# Antibody Fv variants against a DUF1127 domain-containing protein

The target, a DUF1127 domain-containing protein from Rhodobacterales: MAVTRSNSGLDVVLDAGRSIFHQKRDQIRQALAKRRVYRTTFFELAALTDRDLRDLGIPRSNIKRLALEAAYGL

The starting Fv: VH: EVQLVQSGAEVKKPGASVKVSCKASGYTDTELIIHWVRQAPGQGLEWIGGISMEDGITIYRRKFQGRVTMTADTSTSTVYMELSSLRSEDTAVYYCARLKGRALDYWGQGTLVTVSS VL: DVQVTQSPSSLSASVGDRVTITCRSSQSITSSLRFTSFSWYLHKPGKAPQLLIYETSKRASGVPDRFSGSGSGTDFTLTISSLQPEDFATYYCMQWSFAQFTFGQGTKVEIK

Predicted complex (target, then binder):
Amino acid sequence: MAVTRSNSGLDVVLDAGRSIFHQKRDQIRQALAKRRVYRTTFFELAALTDRDLRDLGIPRSNIKRLALEAAYGL
Amino acid sequence: EVQLVQSGAEVKKPGASVKVSCKASGYTDTELIIHWVRQAPGQGLEWIGGISMEDGITIYRRKFQGRVTMTADTSTSTVYMELSSLRSEDTAVYYCARLKGRALDYWGQGTLVTVSS
Amino acid sequence: DVQVTQSPSSLSASVGDRVTITCRSSQSITSSLRFTSFSWYLHKPGKAPQLLIYETSKRASGVPDRFSGSGSGTDFTLTISSLQPEDFATYYCMQWSFAQFTFGQGTKVEIK
Repeated sequence: MAVTRSNSGLDVVLDAGRSIFHQKRDQIRQALAKRRVYRTTFFELAALTDRDLRDLGIPRSNIKRLALEAAYGL
Repeated sequence: EVQLVQSGAEVKKPGASVKVSCKASGYTDTELIIHWVRQAPGQGLEWIGGISMEDGITIYRRKFQGRVTMTADTSTSTVYMELSSLRSEDTAVYYCARLKGRALDYWGQGTLVTVSS
Repeated sequence: DVQVTQSPSSLSASVGDRVTITCRSSQSITSSLRFTSFSWYLHKPGKAPQLLIYETSKRASGVPDRFSGSGSGTDFTLTISSLQPEDFATYYCMQWSFAQFTFGQGTKVEIK
């Protein structure tokens, strides 16, 4: 063991490992949440009648694009 | 008028897969949405999931996530529901139905799937 | 997840009786989406289900006016004002919420 290694050095490494794990988990959770928003938004709009969509100013041909925008900002 | 015509009855062994078709005609929808519902013997209606014909986008009930796959063929106006890893409790009549106005207004005739050894 | 509890599970009635069936939705439904909807279906053995009521109280095309729906919040009711011989069937409520369907357990209406 190198003389410079200490409990505080090990603690720093363990803390970095935990931070990387939480970052990866959070990125996966965010991706799944956005996918859920996309699918849910799509099917909510698709369930509306043509009259409902006209009243909202939404062409039925735009449902997919609006769902993508809602989920991903595209 | 809208018609949904389903494929014929199937008999399968446990562990196999089944693929049921639903052919749509007479619709004017620019975004045809088809949902699948089943009824096991002596049981109520149970929603499985839905698919957009034109976009292929799907939504599945959590219970079936990982075992169900829905696909669409726009050239034949047909959607498919495939259920894998079949068990005896998957024995049911499977219906496709059109979503309109947050309700299922037109239904296919049903497809009996029997899972038995 | 949304849960829908339907009652009664079965009932016996005579032609001409008034029949009432209720469904209660779990309180996890959010009204802020304005996409929650309730519908009622009739199902006879060997036949596909038939839509009776949509958007809580609107009759589907061809459905007789003896069928009516009402409700708000979490409580919804189907009423048959004067039961006819062709009305002996199993009835299901169904909730659309968050782009998903949830069926009640069903109510079998049998001849007394």

The site is largely helical. Target Y38, F42, F43, A46 and A47 form a hydrophobic surface, with the acidic E44 beside it and a loop at L48 and T49 just beyond. In the starting design, CDR-H1 and CDR-H2 cover the aromatic residues, CDR-H3 hydrogen bonds to the backbone of target A47, and CDR-L1 and CDR-L3 gather around target E44.

Binder residues are labelled VH or VL and numbered sequentially along each chain. All structures and outcomes here are computed predictions, and none has been tested by experiment.

## 1. VH positions 100 and 101

Judged against the starting design, swapping K to H at position 100 and G to A at position 101 of VH confers improved predicted binding. In CDR-H3, VH K100 only grazes target A47, while H100 lightly touches both A47 and T49. VH A101 keeps the backbone-to-backbone hydrogen bond that glycine makes with target A47.

Alanine is less flexible than glycine and may steady the loop, but neither swap is tested alone, so the gain belongs to the pair. Both are carried forward.

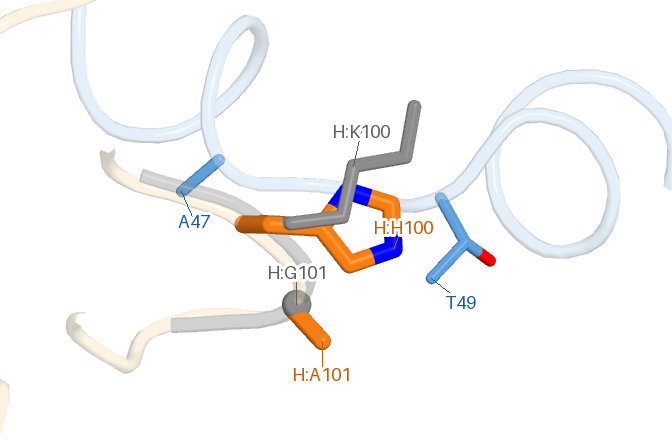
VH K to H at position 100 and G to A at position 101 beside target A47 and T49, with old side chains gray, new ones orange and target residues blue. In every panel, a dashed line is a polar contact in that particular model; the text counts only contacts that most of the models share.

## 2. VH position 102

As a variant of the best design so far, R to Y at position 102 of VH is predicted to be a weaker binder. VH R102, in CDR-H3, shares a backbone hydrogen bond with target A47. Tyrosine rests against target A47 and L48 but loses that bond, and VL A99 loses its contact with target F43. The ring may shift the fit enough that its packing cannot repay the losses. Arginine stays.

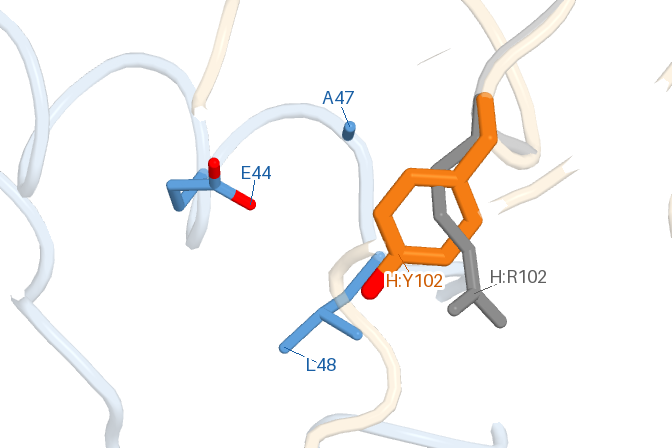
VH R to Y at position 102 near target E44, A47 and L48, with the old binder laid onto the new pose.

## 3. VH position 59

The expected effect on affinity of I to W at position 59 of VH is strongly detrimental. VH I59, in CDR-H2, lies against target F43. With tryptophan, the Fv cannot be placed reliably on the target, so its new contacts are unknown. The indole is plausibly too large for the space that isoleucine fills, and the swap is dropped.

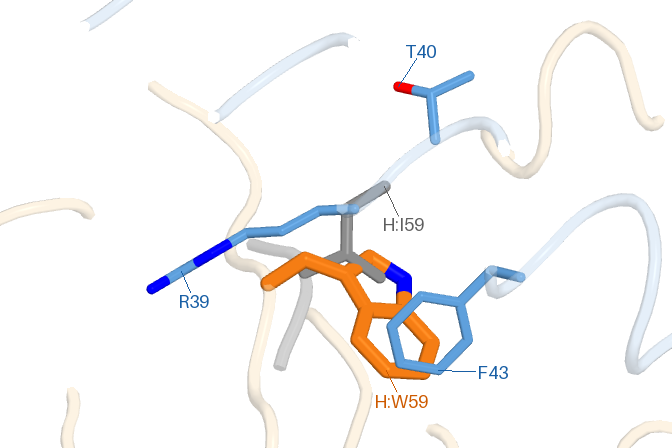
VH I to W at position 59, overlaid on the earlier design's pose, with target R39, T40 and F43.

## 4. VH positions 50 and 57

Against the best design so far, G to Q at position 50 and I to R at position 57 of VH confer greatly diminished predicted binding. Both sit in CDR-H2, where G50 just reaches target F43 and I57 lies against target Y38, F42 and K64. The variant has no dependable binding pose.

Glutamine may crowd target F43, while arginine would bring positive charge to a hydrophobic patch next to a lysine. Either could be responsible, and neither is kept.

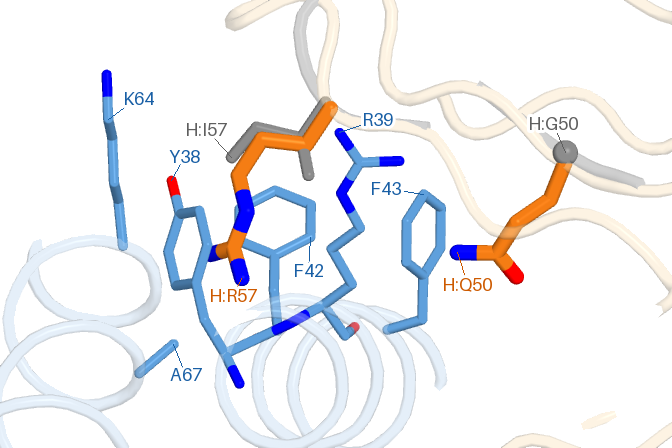
VH G to Q at position 50 and I to R at position 57, overlaid on the earlier pose, with target residues including Y38, F42, F43 and K64.

## 5. VH position 52

With S to V at position 52 of VH, the design is modelled as a much weaker binder than the best so far. VH S52, in CDR-H2, sits against target F42, whereas the valine variant gives no trustworthy placement. A hydrophobic residue might seem a natural partner for phenylalanine, but branched valine may not fit here, or the serine hydroxyl may help shape the loop. Serine stays.

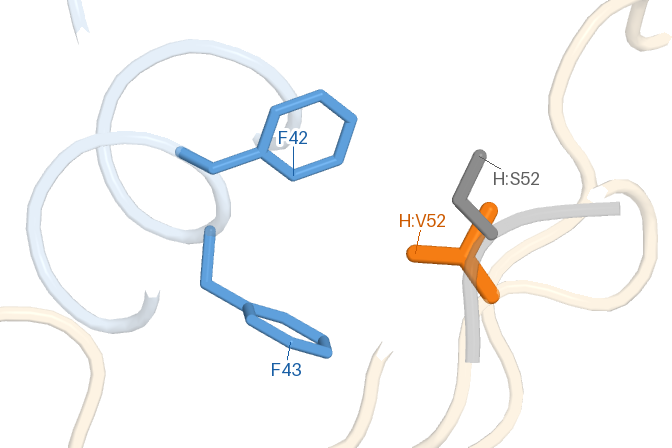
VH S to V at position 52 beside target F42 and F43.

## 6. VH position 53 and VL position 35

No clear effect on affinity is expected from M to I at position 53 of VH together with F to L at position 35 of VL. Neither residue at VH 53, in CDR-H2, makes lasting contact with the target. In CDR-L1, VL F35 lies against target E44 and L48, while leucine only brushes E44. The ring's packing appears dispensable, at least in this pairing. Neither swap is carried forward.

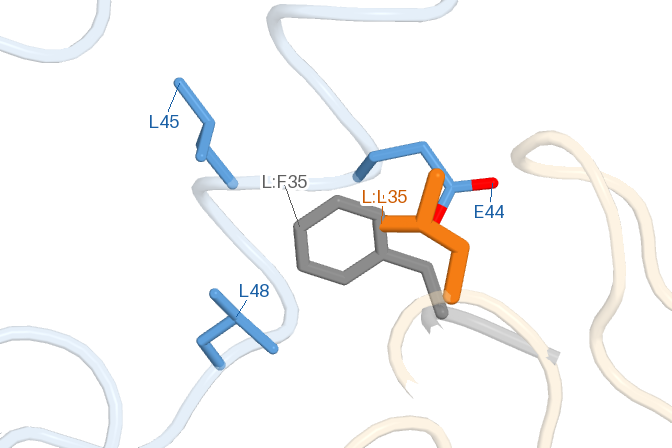
VL F to L at position 35 beside target E44, L45 and L48.

## 7. VH position 35 and VL position 96

Judged against the best design so far, H to F at position 35 of VH and W to L at position 96 of VL confer essentially no change in predicted binding. In CDR-H1, phenylalanine settles against target F43, which histidine only grazes. In CDR-L3, VL W96 covers target F43, E44 and A47, whereas leucine retains only a light touch on A47. VL A99 also loses contact with target F43.

Packing gained by VH may offset packing lost by VL, though the effects cannot be separated. Neither swap is kept.

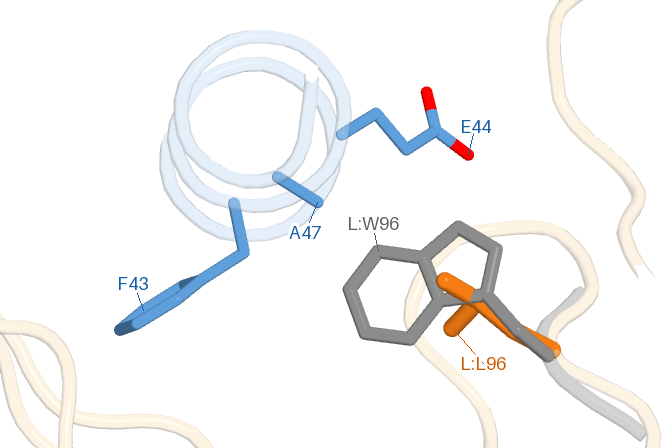
VL W to L at position 96 beside target F43, E44 and A47.

## 8. VL position 98

As a variant of the best design so far, F to N at position 98 of VL is predicted to be a stronger binder. This CDR-L3 position hydrogen bonds to target E44 through its backbone both before and after, so the contacts do not explain the gain. A small polar residue may suit a position where the aromatic ring has no evident partner on the target. VL N98 is carried forward.

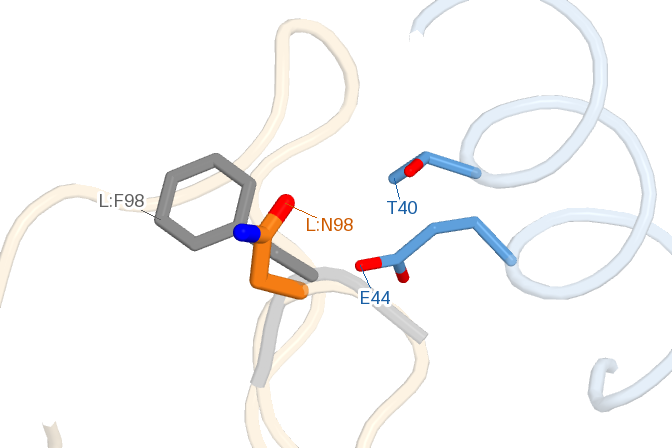
VL F to N at position 98 beside target T40 and E44.

## 9. VH positions 51 and 101

The modelled effect on affinity of I to R at position 51 and A to D at position 101 of VH is strongly detrimental. VH I51, in CDR-H2, has only marginal contact with target F43, while VH A101 bonds to the backbone of target A47. No reliable pose emerges for the variant.

Arginine may disturb the packing that supports CDR-H2, and aspartate may put an unpaired charge against the target backbone. Their shares are unknown, and both are dropped.

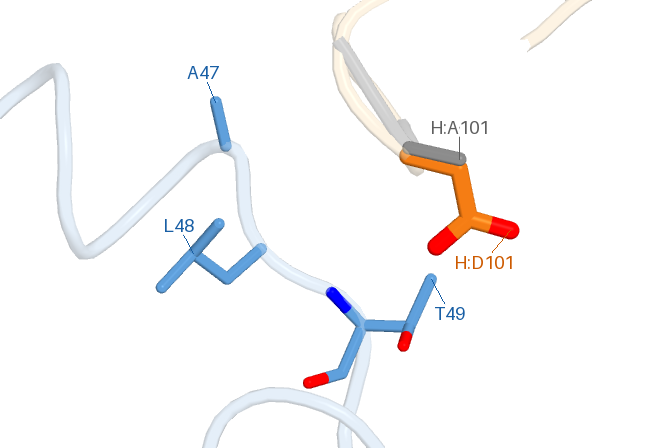
VH A to D at position 101, overlaid on the earlier pose, with target A47, L48 and T49.

## 10. VL position 96

Relative to the best design so far, W to R at position 96 of VL confers diminished predicted binding. Arginine forms a salt bridge with target E44 and a hydrogen bond to the backbone of target F43. It gives up tryptophan's broad contact with target F43, E44 and A47, and VL A99 no longer rests on F43. Burying a charge costs hydration, and the new polar bonds probably do not cover both that cost and the lost packing. Tryptophan stays.

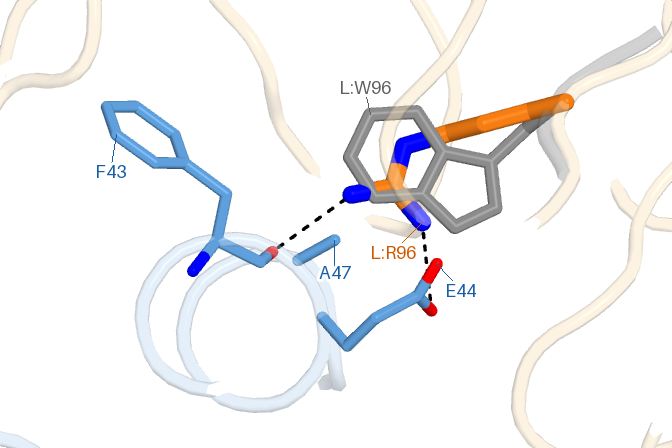
VL W to R at position 96 beside target F43, E44 and A47.

## 11. VH position 57 and VL position 33

With I to Y at position 57 of VH and L to E at position 33 of VL, the design is expected to bind more weakly than the best so far. VH I57 contacts target Y38 and F42. Tyrosine keeps both, reaches target F43 and hydrogen bonds to Y38, but VH D55 loses its contact with F42. VL 33, in CDR-L1, has no persistent target contact in either form.

The larger ring may displace its neighbour, or the glutamate may act indirectly. Neither swap is kept.

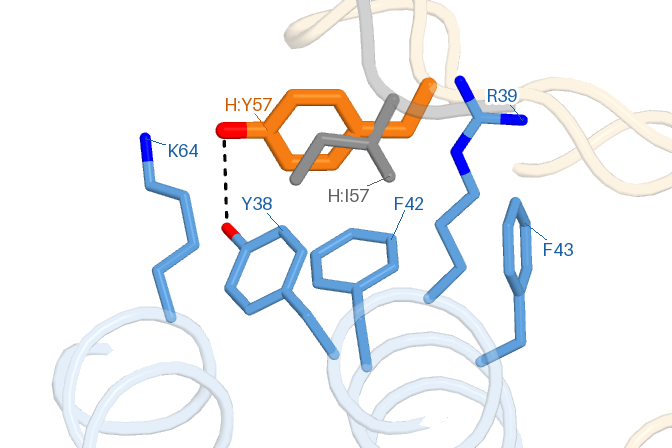
VH I to Y at position 57 among target Y38, R39, F42, F43 and K64.

## 12. VH position 35

The predicted effect on affinity of H to G at position 35 of VH is beneficial. Histidine only skims target F43, and glycine makes no consistent target contact, but VH T58 gains a hydrogen bond to target R39. Removing the side chain may let the adjacent CDR-H2 settle differently. Simple crowding is a doubtful explanation, since phenylalanine is tolerated here in design 7, albeit with a smaller residue at VL 96. VH G35 is carried forward.

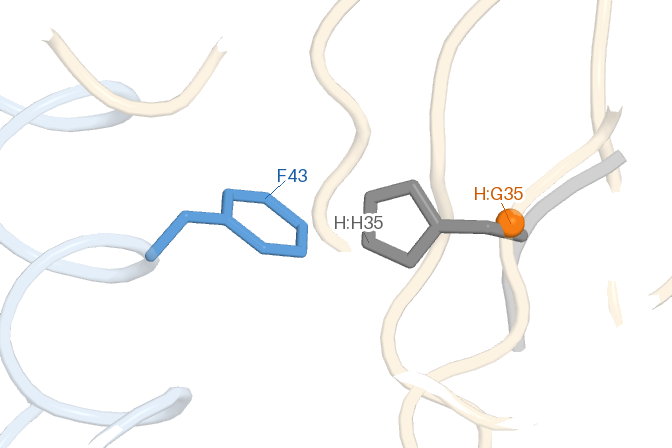
VH H to G at position 35 beside target F43.

## 13. VH position 33 and VL position 34

Judged against the best design so far, I to W at position 33 of VH and R to Q at position 34 of VL confer greatly diminished predicted binding. In CDR-H1, tryptophan retains isoleucine's contacts with target F43 and A46 and adds F42. VL W96 also gains contact with target E44, which VL 34, in CDR-L1, only grazes in either form.

These added contacts do not explain the loss. Tryptophan may strain the fit, or removing a positive charge near target E44 may matter. Both swaps are dropped.

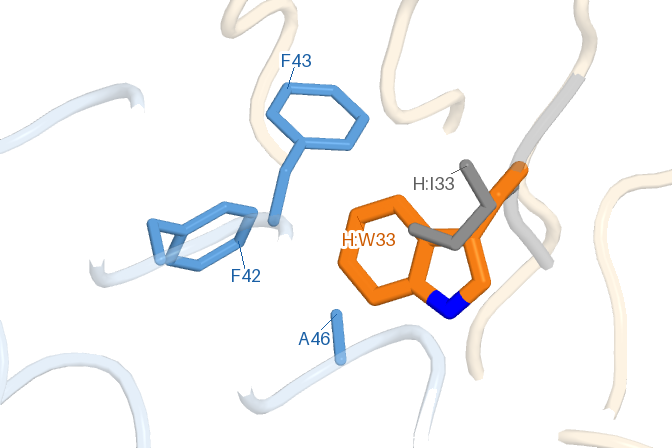
VH I to W at position 33 beside target F42, F43 and A46.

## 14. VH positions 33 and 55

The variant with I to V at position 33 and D to T at position 55 of VH is predicted to bind about as well as the best design so far. The shorter valine holds target F43 but no longer reaches A46. Threonine, in CDR-H2, meets target F42 as aspartate does. VH R102 also loses a salt bridge with target D52. These losses seem tolerable in this combination, but neither swap is carried forward.

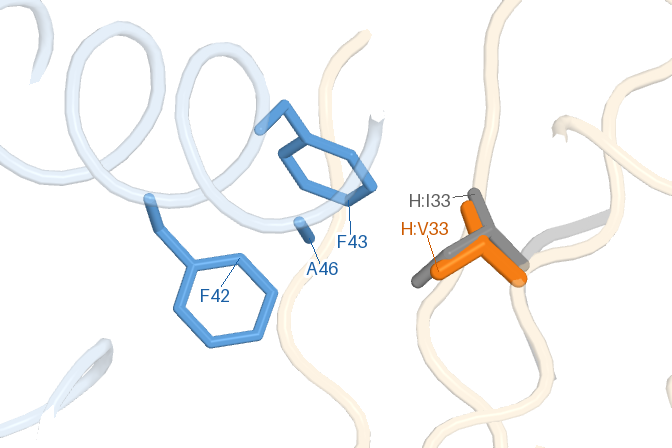
VH I to V at position 33 beside target F42, F43 and A46.

## 15. VH position 50 and VL position 55

The expected effect on affinity of G to R at position 50 of VH with E to K at position 55 of VL is strongly detrimental. VH G50 lies at the edge of target F43, and VL E55, in CDR-L2, sits near the similarly charged target D52. The variant cannot be positioned with confidence.

Lysine should in principle relieve that repulsion, so suspicion falls on the bulky arginine, particularly as design 4 also enlarges VH 50. Neither design isolates that position, however. Both swaps are dropped.

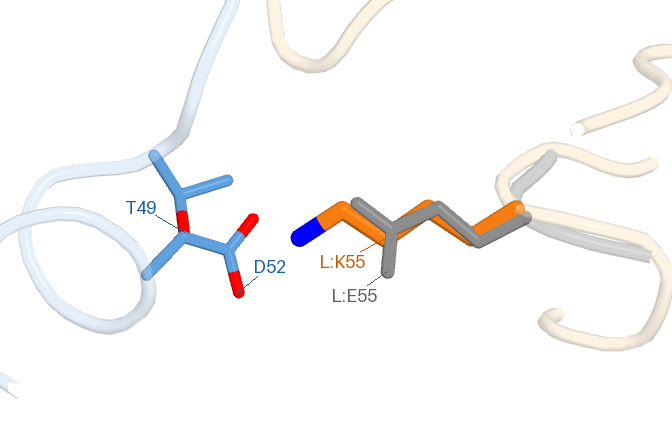
VL E to K at position 55, overlaid on the earlier pose, with target T49 and D52.

## 16. VH position 31

Against the best design so far, E to S at position 31 of VH confers no appreciable change in predicted binding. In CDR-H1, VH E31 makes only glancing contact with target A46 and R60, and serine still brushes R60. The negative charge seems to contribute little at this edge of the site. Glutamate stays.

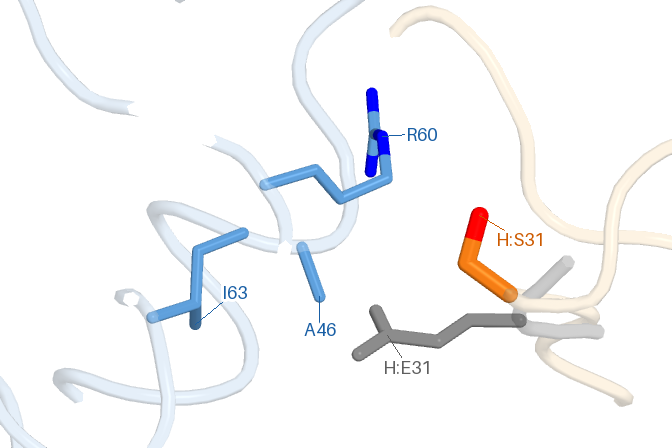
VH E to S at position 31 beside target A46, R60 and I63.

## The resulting design and what the target favors

The best overall is design 12: VH: EVQLVQSGAEVKKPGASVKVSCKASGYTDTELIIGWVRQAPGQGLEWIGGISMEDGITIYRRKFQGRVTMTADTSTSTVYMELSSLRSEDTAVYYCARLHARALDYWGQGTLVTVSS VL: DVQVTQSPSSLSASVGDRVTITCRSSQSITSSLRFTSFSWYLHKPGKAPQLLIYETSKRASGVPDRFSGSGSGTDFTLTISSLQPEDFATYYCMQWSNAQFTFGQGTKVEIK

It carries H to G at position 35, K to H at position 100 and G to A at position 101 of VH, plus F to N at position 98 of VL. Its predicted binding is far better than that of the start, and its interface is modelled with confidence.

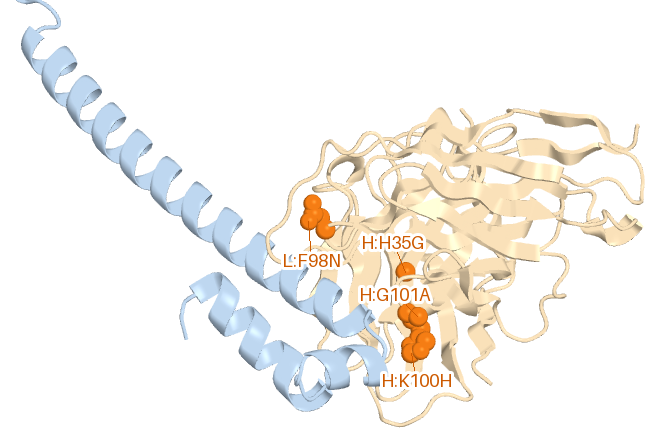
The whole final complex, with the target pale blue, the binder pale orange and side chains that differ from the start as orange spheres.

The predictions favor compact side chains around target Y38, F42 and F43: aliphatic residues at VH 33, 57 and 59, serine at VH 52, and glycine at VH 35 and probably VH 50. At target A47, they favor backbone hydrogen bonds from VH A101 and R102, with H100 alongside. On the VL side, W96 covers target F43 and A47, while the backbones of VL F35, N98 and A99 hold target E44. Asparagine is preferred to phenylalanine at VL 98. VH 31 tolerates serine, and VH 53, VH 55 and VL 35 accept modest changes in the pairs tried.

The predictions argue against tryptophan at VH 59, valine at VH 52, tyrosine at VH 102 and arginine at VL 96. Paired swaps also suggest avoiding bulk at VH 33, 50 and 57 and new charge at VH 50, 51, 57 and 101. On this surface, a close fit with intact backbone hydrogen bonds appears to serve predicted binding better than larger side chains that reach more of the target.